# Fitting a nanobody to a charged face of tRNA pseudouridine synthase A

A protein surface that mixes acidic and basic side chains poses an awkward problem: a charge placed to attract one residue may repel its neighbor, and a polar group pays for burial unless it finds a partner. Such a site, on tRNA pseudouridine synthase A from Gemmatimonadota, was the target of this nanobody. All structures and binding outcomes described here were predicted, with no experimental measurements behind them.

Target: MAERTLQLVLHYDGSAFAGWQVQPGQRTVQGELERVLGGLCAAPVRVTGAGRTDAGVHARGQAAGITVPAHWTAEKMRRVLNDKLGGDVWVAAAFEMQPQFHARFSATGRRYSYTVGLDAGAASPFRRRWELPWDRDLDRELLAWCAERLMGRHAFYGFAVRGTAPETDDHVCEVRLARWRAVTHDDVRQLVFDVAANRFLHHMVRFLVGTMLAVASGARPKEDFPALLTAAANDEVAPPAPPAGLCLEQVDYPPDLYLEPPTV

Starting nanobody: EVQLVESGGGQVETGGSLRLSCQASGSTSSIFNMAWFRQRPGKEREFVATINLIEDTITYGSSVKGRFTISRDNAKSTVYLQMNSLKPEDTAVYYCYAQTRTSRSWGQGTQVTVSS

Folding the sequences together gives this model.
Amino acid sequence: MAERTLQLVLHYDGSAFAGWQVQPGQRTVQGELERVLGGLCAAPVRVTGAGRTDAGVHARGQAAGITVPAHWTAEKMRRVLNDKLGGDVWVAAAFEMQPQFHARFSATGRRYSYTVGLDAGAASPFRRRWELPWDRDLDRELLAWCAERLMGRHAFYGFAVRGTAPETDDHVCEVRLARWRAVTHDDVRQLVFDVAANRFLHHMVRFLVGTMLAVASGARPKEDFPALLTAAANDEVAPPAPPAGLCLEQVDYPPDLYLEPPTV
Amino acid sequence: EVQLVESGGGQVETGGSLRLSCQASGSTSSIFNMAWFRQRPGKEREFVATINLIEDTITYGSSVKGRFTISRDNAKSTVYLQMNSLKPEDTAVYYCYAQTRTSRSWGQGTQVTVSS
Repeated sequence: MAERTLQLVLHYDGSAFAGWQVQPGQRTVQGELERVLGGLCAAPVRVTGAGRTDAGVHARGQAAGITVPAHWTAEKMRRVLNDKLGGDVWVAAAFEMQPQFHARFSATGRRYSYTVGLDAGAASPFRRRWELPWDRDLDRELLAWCAERLMGRHAFYGFAVRGTAPETDDHVCEVRLARWRAVTHDDVRQLVFDVAANRFLHHMVRFLVGTMLAVASGARPKEDFPALLTAAANDEVAPPAPPAGLCLEQVDYPPDLYLEPPTV
Repeated sequence: EVQLVESGGGQVETGGSLRLSCQASGSTSSIFNMAWFRQRPGKEREFVATINLIEDTITYGSSVKGRFTISRDNAKSTVYLQMNSLKPEDTAVYYCYAQTRTSRSWGQGTQVTVSS
């Protein structure tokens, strides 16, 4: 039986989903993809995601892996999926991958962004769907100070949901990018947190942002942030930031896992 | 949308060095990953080195680790491959590669020939 391994690059508006992962009785991104693919292929198709995004979390670069009959070229699958999917999931690109490709285990990195809206317009329904409105002062030097301390390898027990990983998991993540940047255009004023790591733990980015905002607003002393980076549990972490500001931007794979398309 | 032009190839003796350059143009702000691949005579294209332009992280293929160095010029959309301690087995066409979230682009290639 001839098969083809594909990577799908996904955009989704997470607002109406109970997250990525299939759950009984819930609308999930994985569930919608598997339903449509099962219809197209007249057989169950397993969809594997590179990252399990929480309920309400968005993506502009989620990677999904599928194995399908070989007559499904990457471009054909992209076009036909987009014809069948609802308006809140979109296949931005599709790539043919080596047979050993695994969307989760082959990934070498993930990058997220979290958007905080600082101007009064951030509360608009047209903006709060994608960003966290913030009407309080934020100390940008403290935000940068926190982000600097994230760089490198840490055991992120203090910023993870308990019991969502195997007991053997050392919770170590290698952070390769952590920065807050200001974005200004017209009357729109935002702060955007960019973070990239080899992997992320459940709720981790939302816990990081929640705590950094608490520090930068004066609700917590700045020393709480590095203390949580060495903590053995998440007992003292601030509440996770709301999911609407969080977007999975990109998943990285070794370039040699990509197969070349036919020559044009 | 992204165009890549390699330069710096040529002929060199075993043990010698060469420096390849790759200039990107077009929609260069969307590029997050640049790499070098090579195709040796009679072989499939193989990975040489990559640099993630957002994180500044670098990975090398096992056959070139310790001998080749990938780098970039922050002011230019240019990536370099410094090749030292060259061997006849390094003889290949070297291709520049760029990746955006939605696309992959290749250069035309530059020939490197390492003579005994």

Numbering runs sequentially along each chain, without an antibody scheme. Each design was made from, and compared with, the working design, the best one up to that point.

## 1. Position 55

Mutating E to G at position 55 in CDR2 made predicted affinity far lower. The glutamate had lain against target R176 and A196 and formed a salt bridge with R176, although it was also near the like-charged D252. The glycine design could not be placed reliably, so lost charge pairing and a looser loop were only plausible causes.

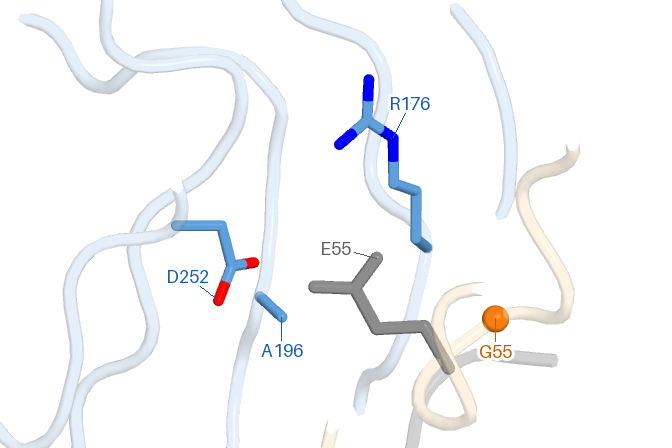
E to G at position 55 near R176, A196 and D252, with the old side chain gray, the new one orange and target residues blue. Throughout, dashed lines are the polar contacts of just the one model drawn; the discussion ignores those that don't recur across predictions.

## 2. Position 57

T to D at position 57, also in CDR2, was computed to be strongly unfavorable. Threonine had rested against target R176. An aspartate might have paired with that arginine, but no dependable binding geometry emerged. One possibility was excess negative charge beside the binder's own E55 and D56.

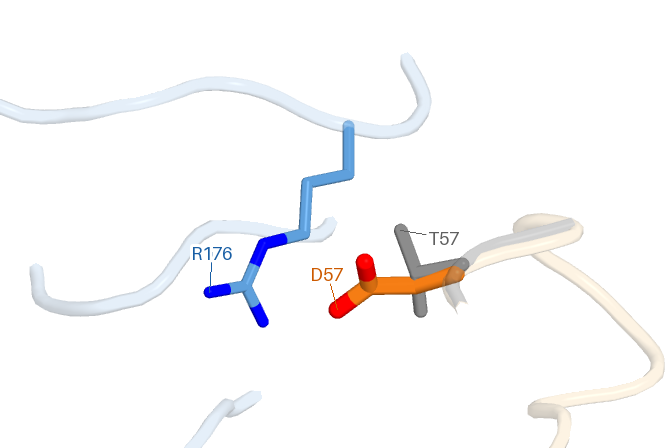
T to D at position 57, with target R176.

## 3. Position 57

The design with T to P at position 57 underperformed badly in silico. Its placement was uncertain, so the fate of the contact with target R176 was unknown. Proline removes a backbone NH and restricts the chain, which may have distorted CDR2.

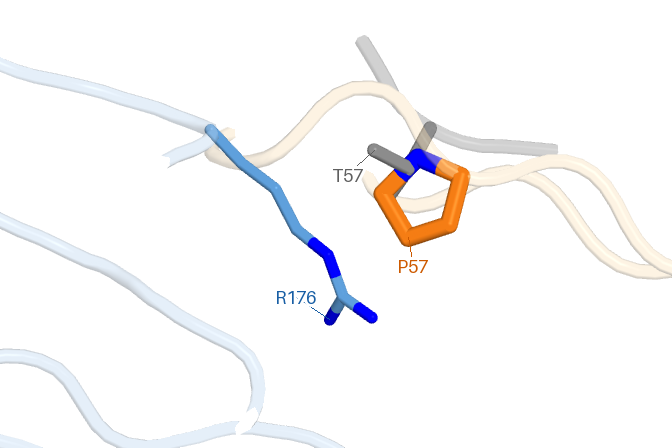
T to P at position 57, beside target R176.

## 4. Position 52

N to Q at position 52 in CDR2 was predicted to weaken binding greatly. Asparagine had hydrogen-bonded to target D252, whereas the mutant gave no trustworthy complex. Glutamine offers the same amide on a longer arm, suggesting that reach mattered here.

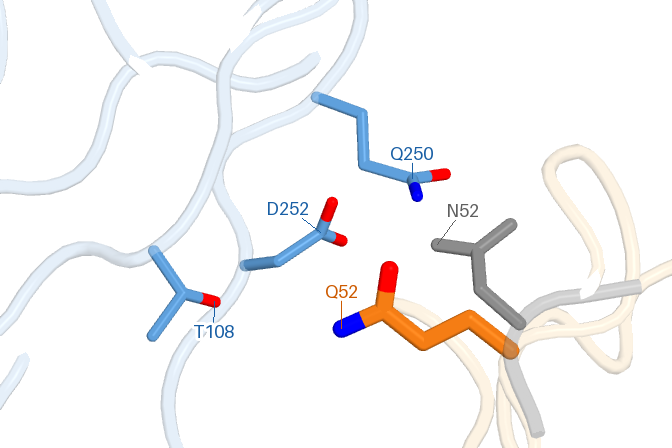
N to Q at position 52, with target T108, Q250 and D252.

## 5. Position 57

With T to N at position 57, predicted affinity was essentially unchanged, and the starting nanobody remained the working design. Asparagine leaned against target R176 as threonine had. Since it is close to aspartate in shape, charge became the likelier reason for the aspartate result.

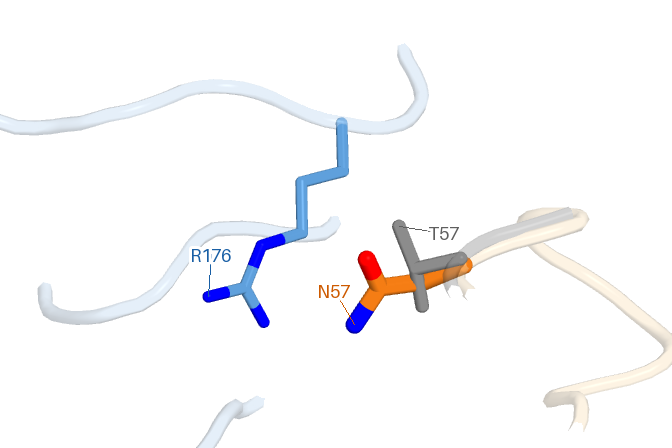
T to N at position 57, next to target R176.

## 6. Position 54

I to W at position 54 in CDR2 was computed to be unfavorable. Both side chains touched target R111, so the contacts did not explain the loss. The larger indole gained no new partner and may have fitted less comfortably.

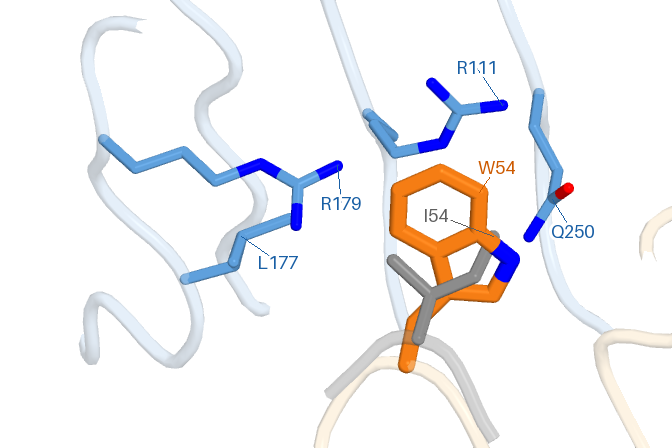
I to W at position 54, among target R111, L177, R179 and Q250.

## 7. Position 101

R to Q at position 101 in CDR3 was predicted to strengthen binding, and this became the working design. Arginine had formed a salt bridge with target E249 but sat close to the positive R111. Glutamine kept a hydrogen bond to the E249 backbone, added one to the R60 backbone and touched V9. Relief from repulsion, together with these contacts, apparently outweighed the lost salt bridge.

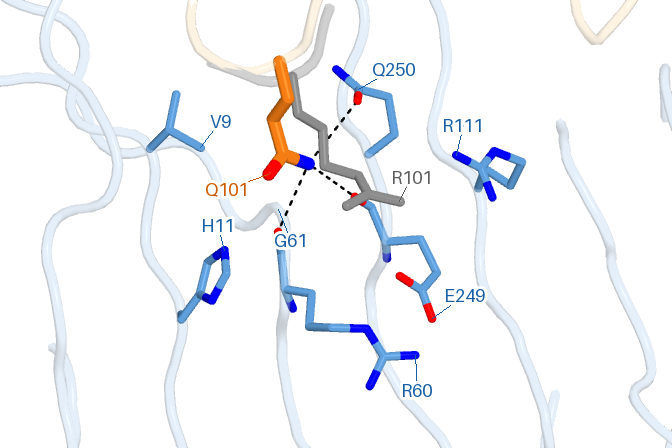
R to Q at position 101, with target V9, H11, R60, G61, R111, E249 and Q250.

## 8. Position 50

Predicted affinity was higher after T to N at position 50 in CDR2, and the mutation joined Q101 in the working design. Both residues lay against target P255, but contacts changed elsewhere: binder N33 gained a hydrogen bond to D252, and binder Q101 exchanged V9 for Q250. The benefit was therefore probably indirect, through a small resettling of the interface.

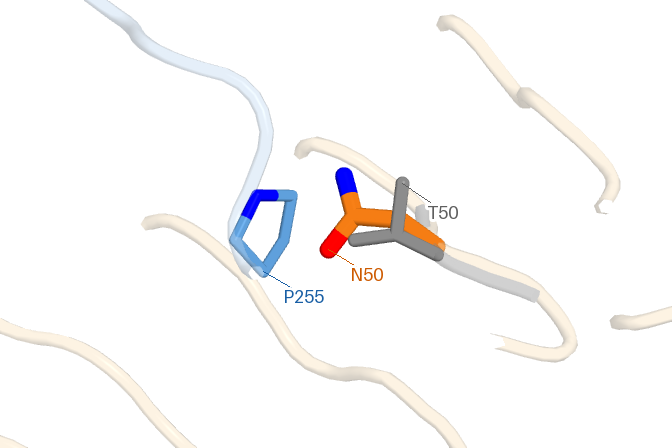
T to N at position 50, beside target P255.

## 9. Position 33

N to I at position 33 in CDR1 proved highly unfavorable in the computation. Isoleucine could not replace the hydrogen bond to target D252 and made no lasting contact. Binder F37 lost touch with D256, F47 left both P255 and D256, and E55 approached the like-charged D252. New contacts from binder Q101 to V9 and H11 evidently did not compensate.

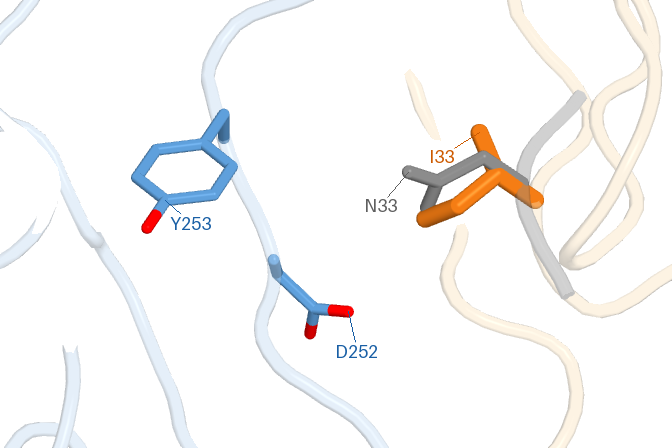
N to I at position 33, with target D252 and Y253.

## 10. Position 57

The design carrying T to F at position 57 outperformed the working design in silico and replaced it. Target R176 remained the partner. An aromatic face can cover more of an arginine than threonine can and may attract its charge through a cation–π interaction, a reasonable but unproven explanation.

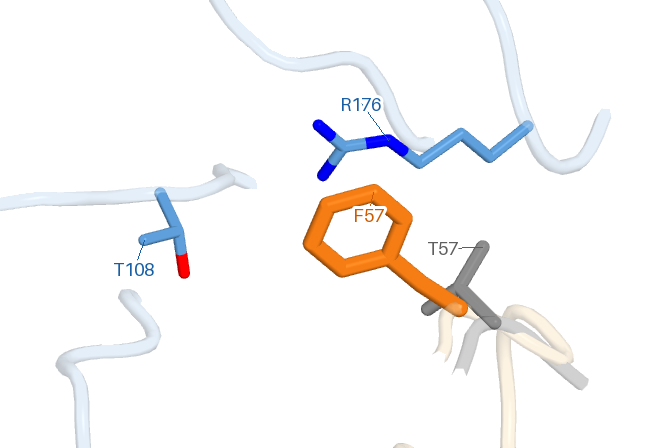
T to F at position 57, with target T108 and R176.

## 11. Position 97

Y to M at position 97 in CDR3 was computed to be roughly neutral and was not kept. Tyrosine had rested on target P255, which methionine only grazed. Binder Q101 and R104 gained hydrogen bonds to the backbones of R60 and P255, respectively, perhaps offsetting the reduced packing.

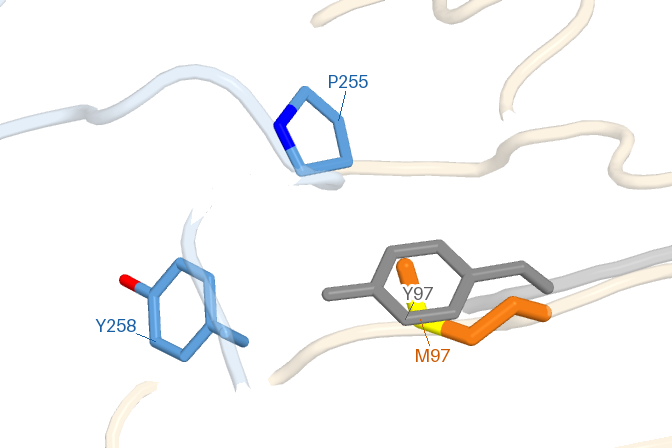
Y to M at position 97, near target P255 and Y258.

## 12. Position 33

N to S at position 33 lowered predicted affinity. The hydrogen bond to target D252 disappeared and binder E55 again neared that aspartate, although Q101 gained a bond to the R60 backbone. Serine is polar but was probably too short. As with isoleucine, the result pointed to a need for asparagine's reach and hydrogen-bond donor together.

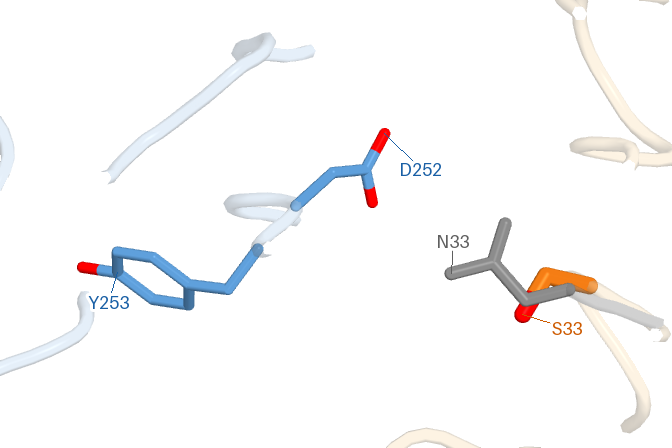
N to S at position 33, with target D252 and Y253.

## 13. Position 57

F to D at position 57 was predicted to weaken binding sharply. Where the ring had lain against target R176, aspartate made only glancing contact and no salt bridge. This agreed with the earlier aspartate design: a nearby arginine was no guarantee that an acid would help.

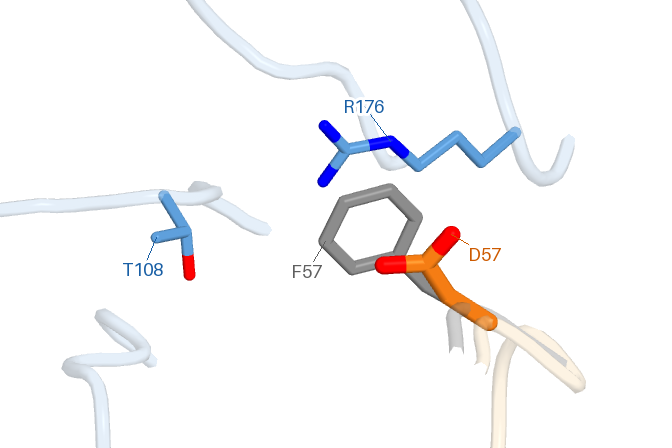
F to D at position 57, with target T108 and R176.

## 14. Position 104

R to Y at position 104 in CDR3 gave much lower predicted affinity. Tyrosine preserved the contact with target Y258 and the hydrogen bond to the L259 backbone, and also touched F95, E260 and P261, but it gave up the salt bridge to E260. Binder R45 paired with E260 instead, while N33 lost D252 and F47 lost P255 and D256. Broader local packing seemed to come at the price of shifting the rest of the interface.

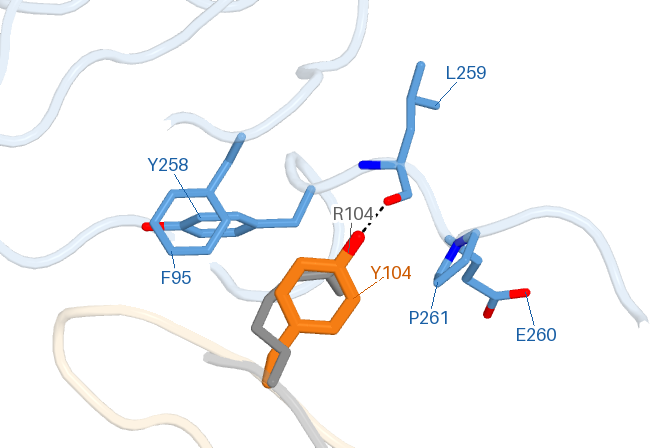
R to Y at position 104, with target F95, Y258, L259, E260 and P261.

## What the site favors

The best design combined R to Q at position 101, T to N at position 50 and T to F at position 57. Its interface was modelled with confidence, and it far outperformed the starting nanobody in silico.

Final nanobody: EVQLVESGGGQVETGGSLRLSCQASGSTSSIFNMAWFRQRPGKEREFVANINLIEDFITYGSSVKGRFTISRDNAKSTVYLQMNSLKPEDTAVYYCYAQTQTSRSWGQGTQVTVSS

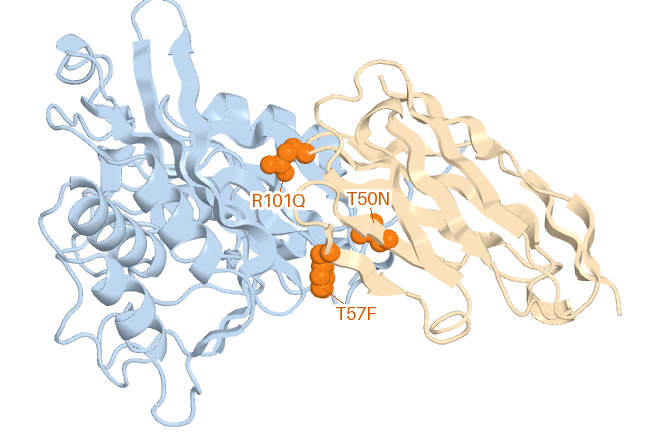
The whole final complex, with the target pale blue, the binder pale orange and the side chains that differ from the start as orange spheres.

The predictions favor charges at well-matched positions: binder E55 against target R176, and binder R104 against E260. At binder position 101, near both E249 and R111, they favor a neutral amide over arginine. Target D252 is best served by asparagines at binder positions 33 and 52, while R176 also welcomes an aromatic ring at 57. Around target P255, binder F37, F47, N50 and Y97 supply packing, with methionine tolerated at 97.

The changes to avoid, by these predictions, are aspartate or proline at 57, glycine at 55, a longer amide at 52, a shorter or nonpolar residue at 33, tryptophan at 54 and tyrosine at 104.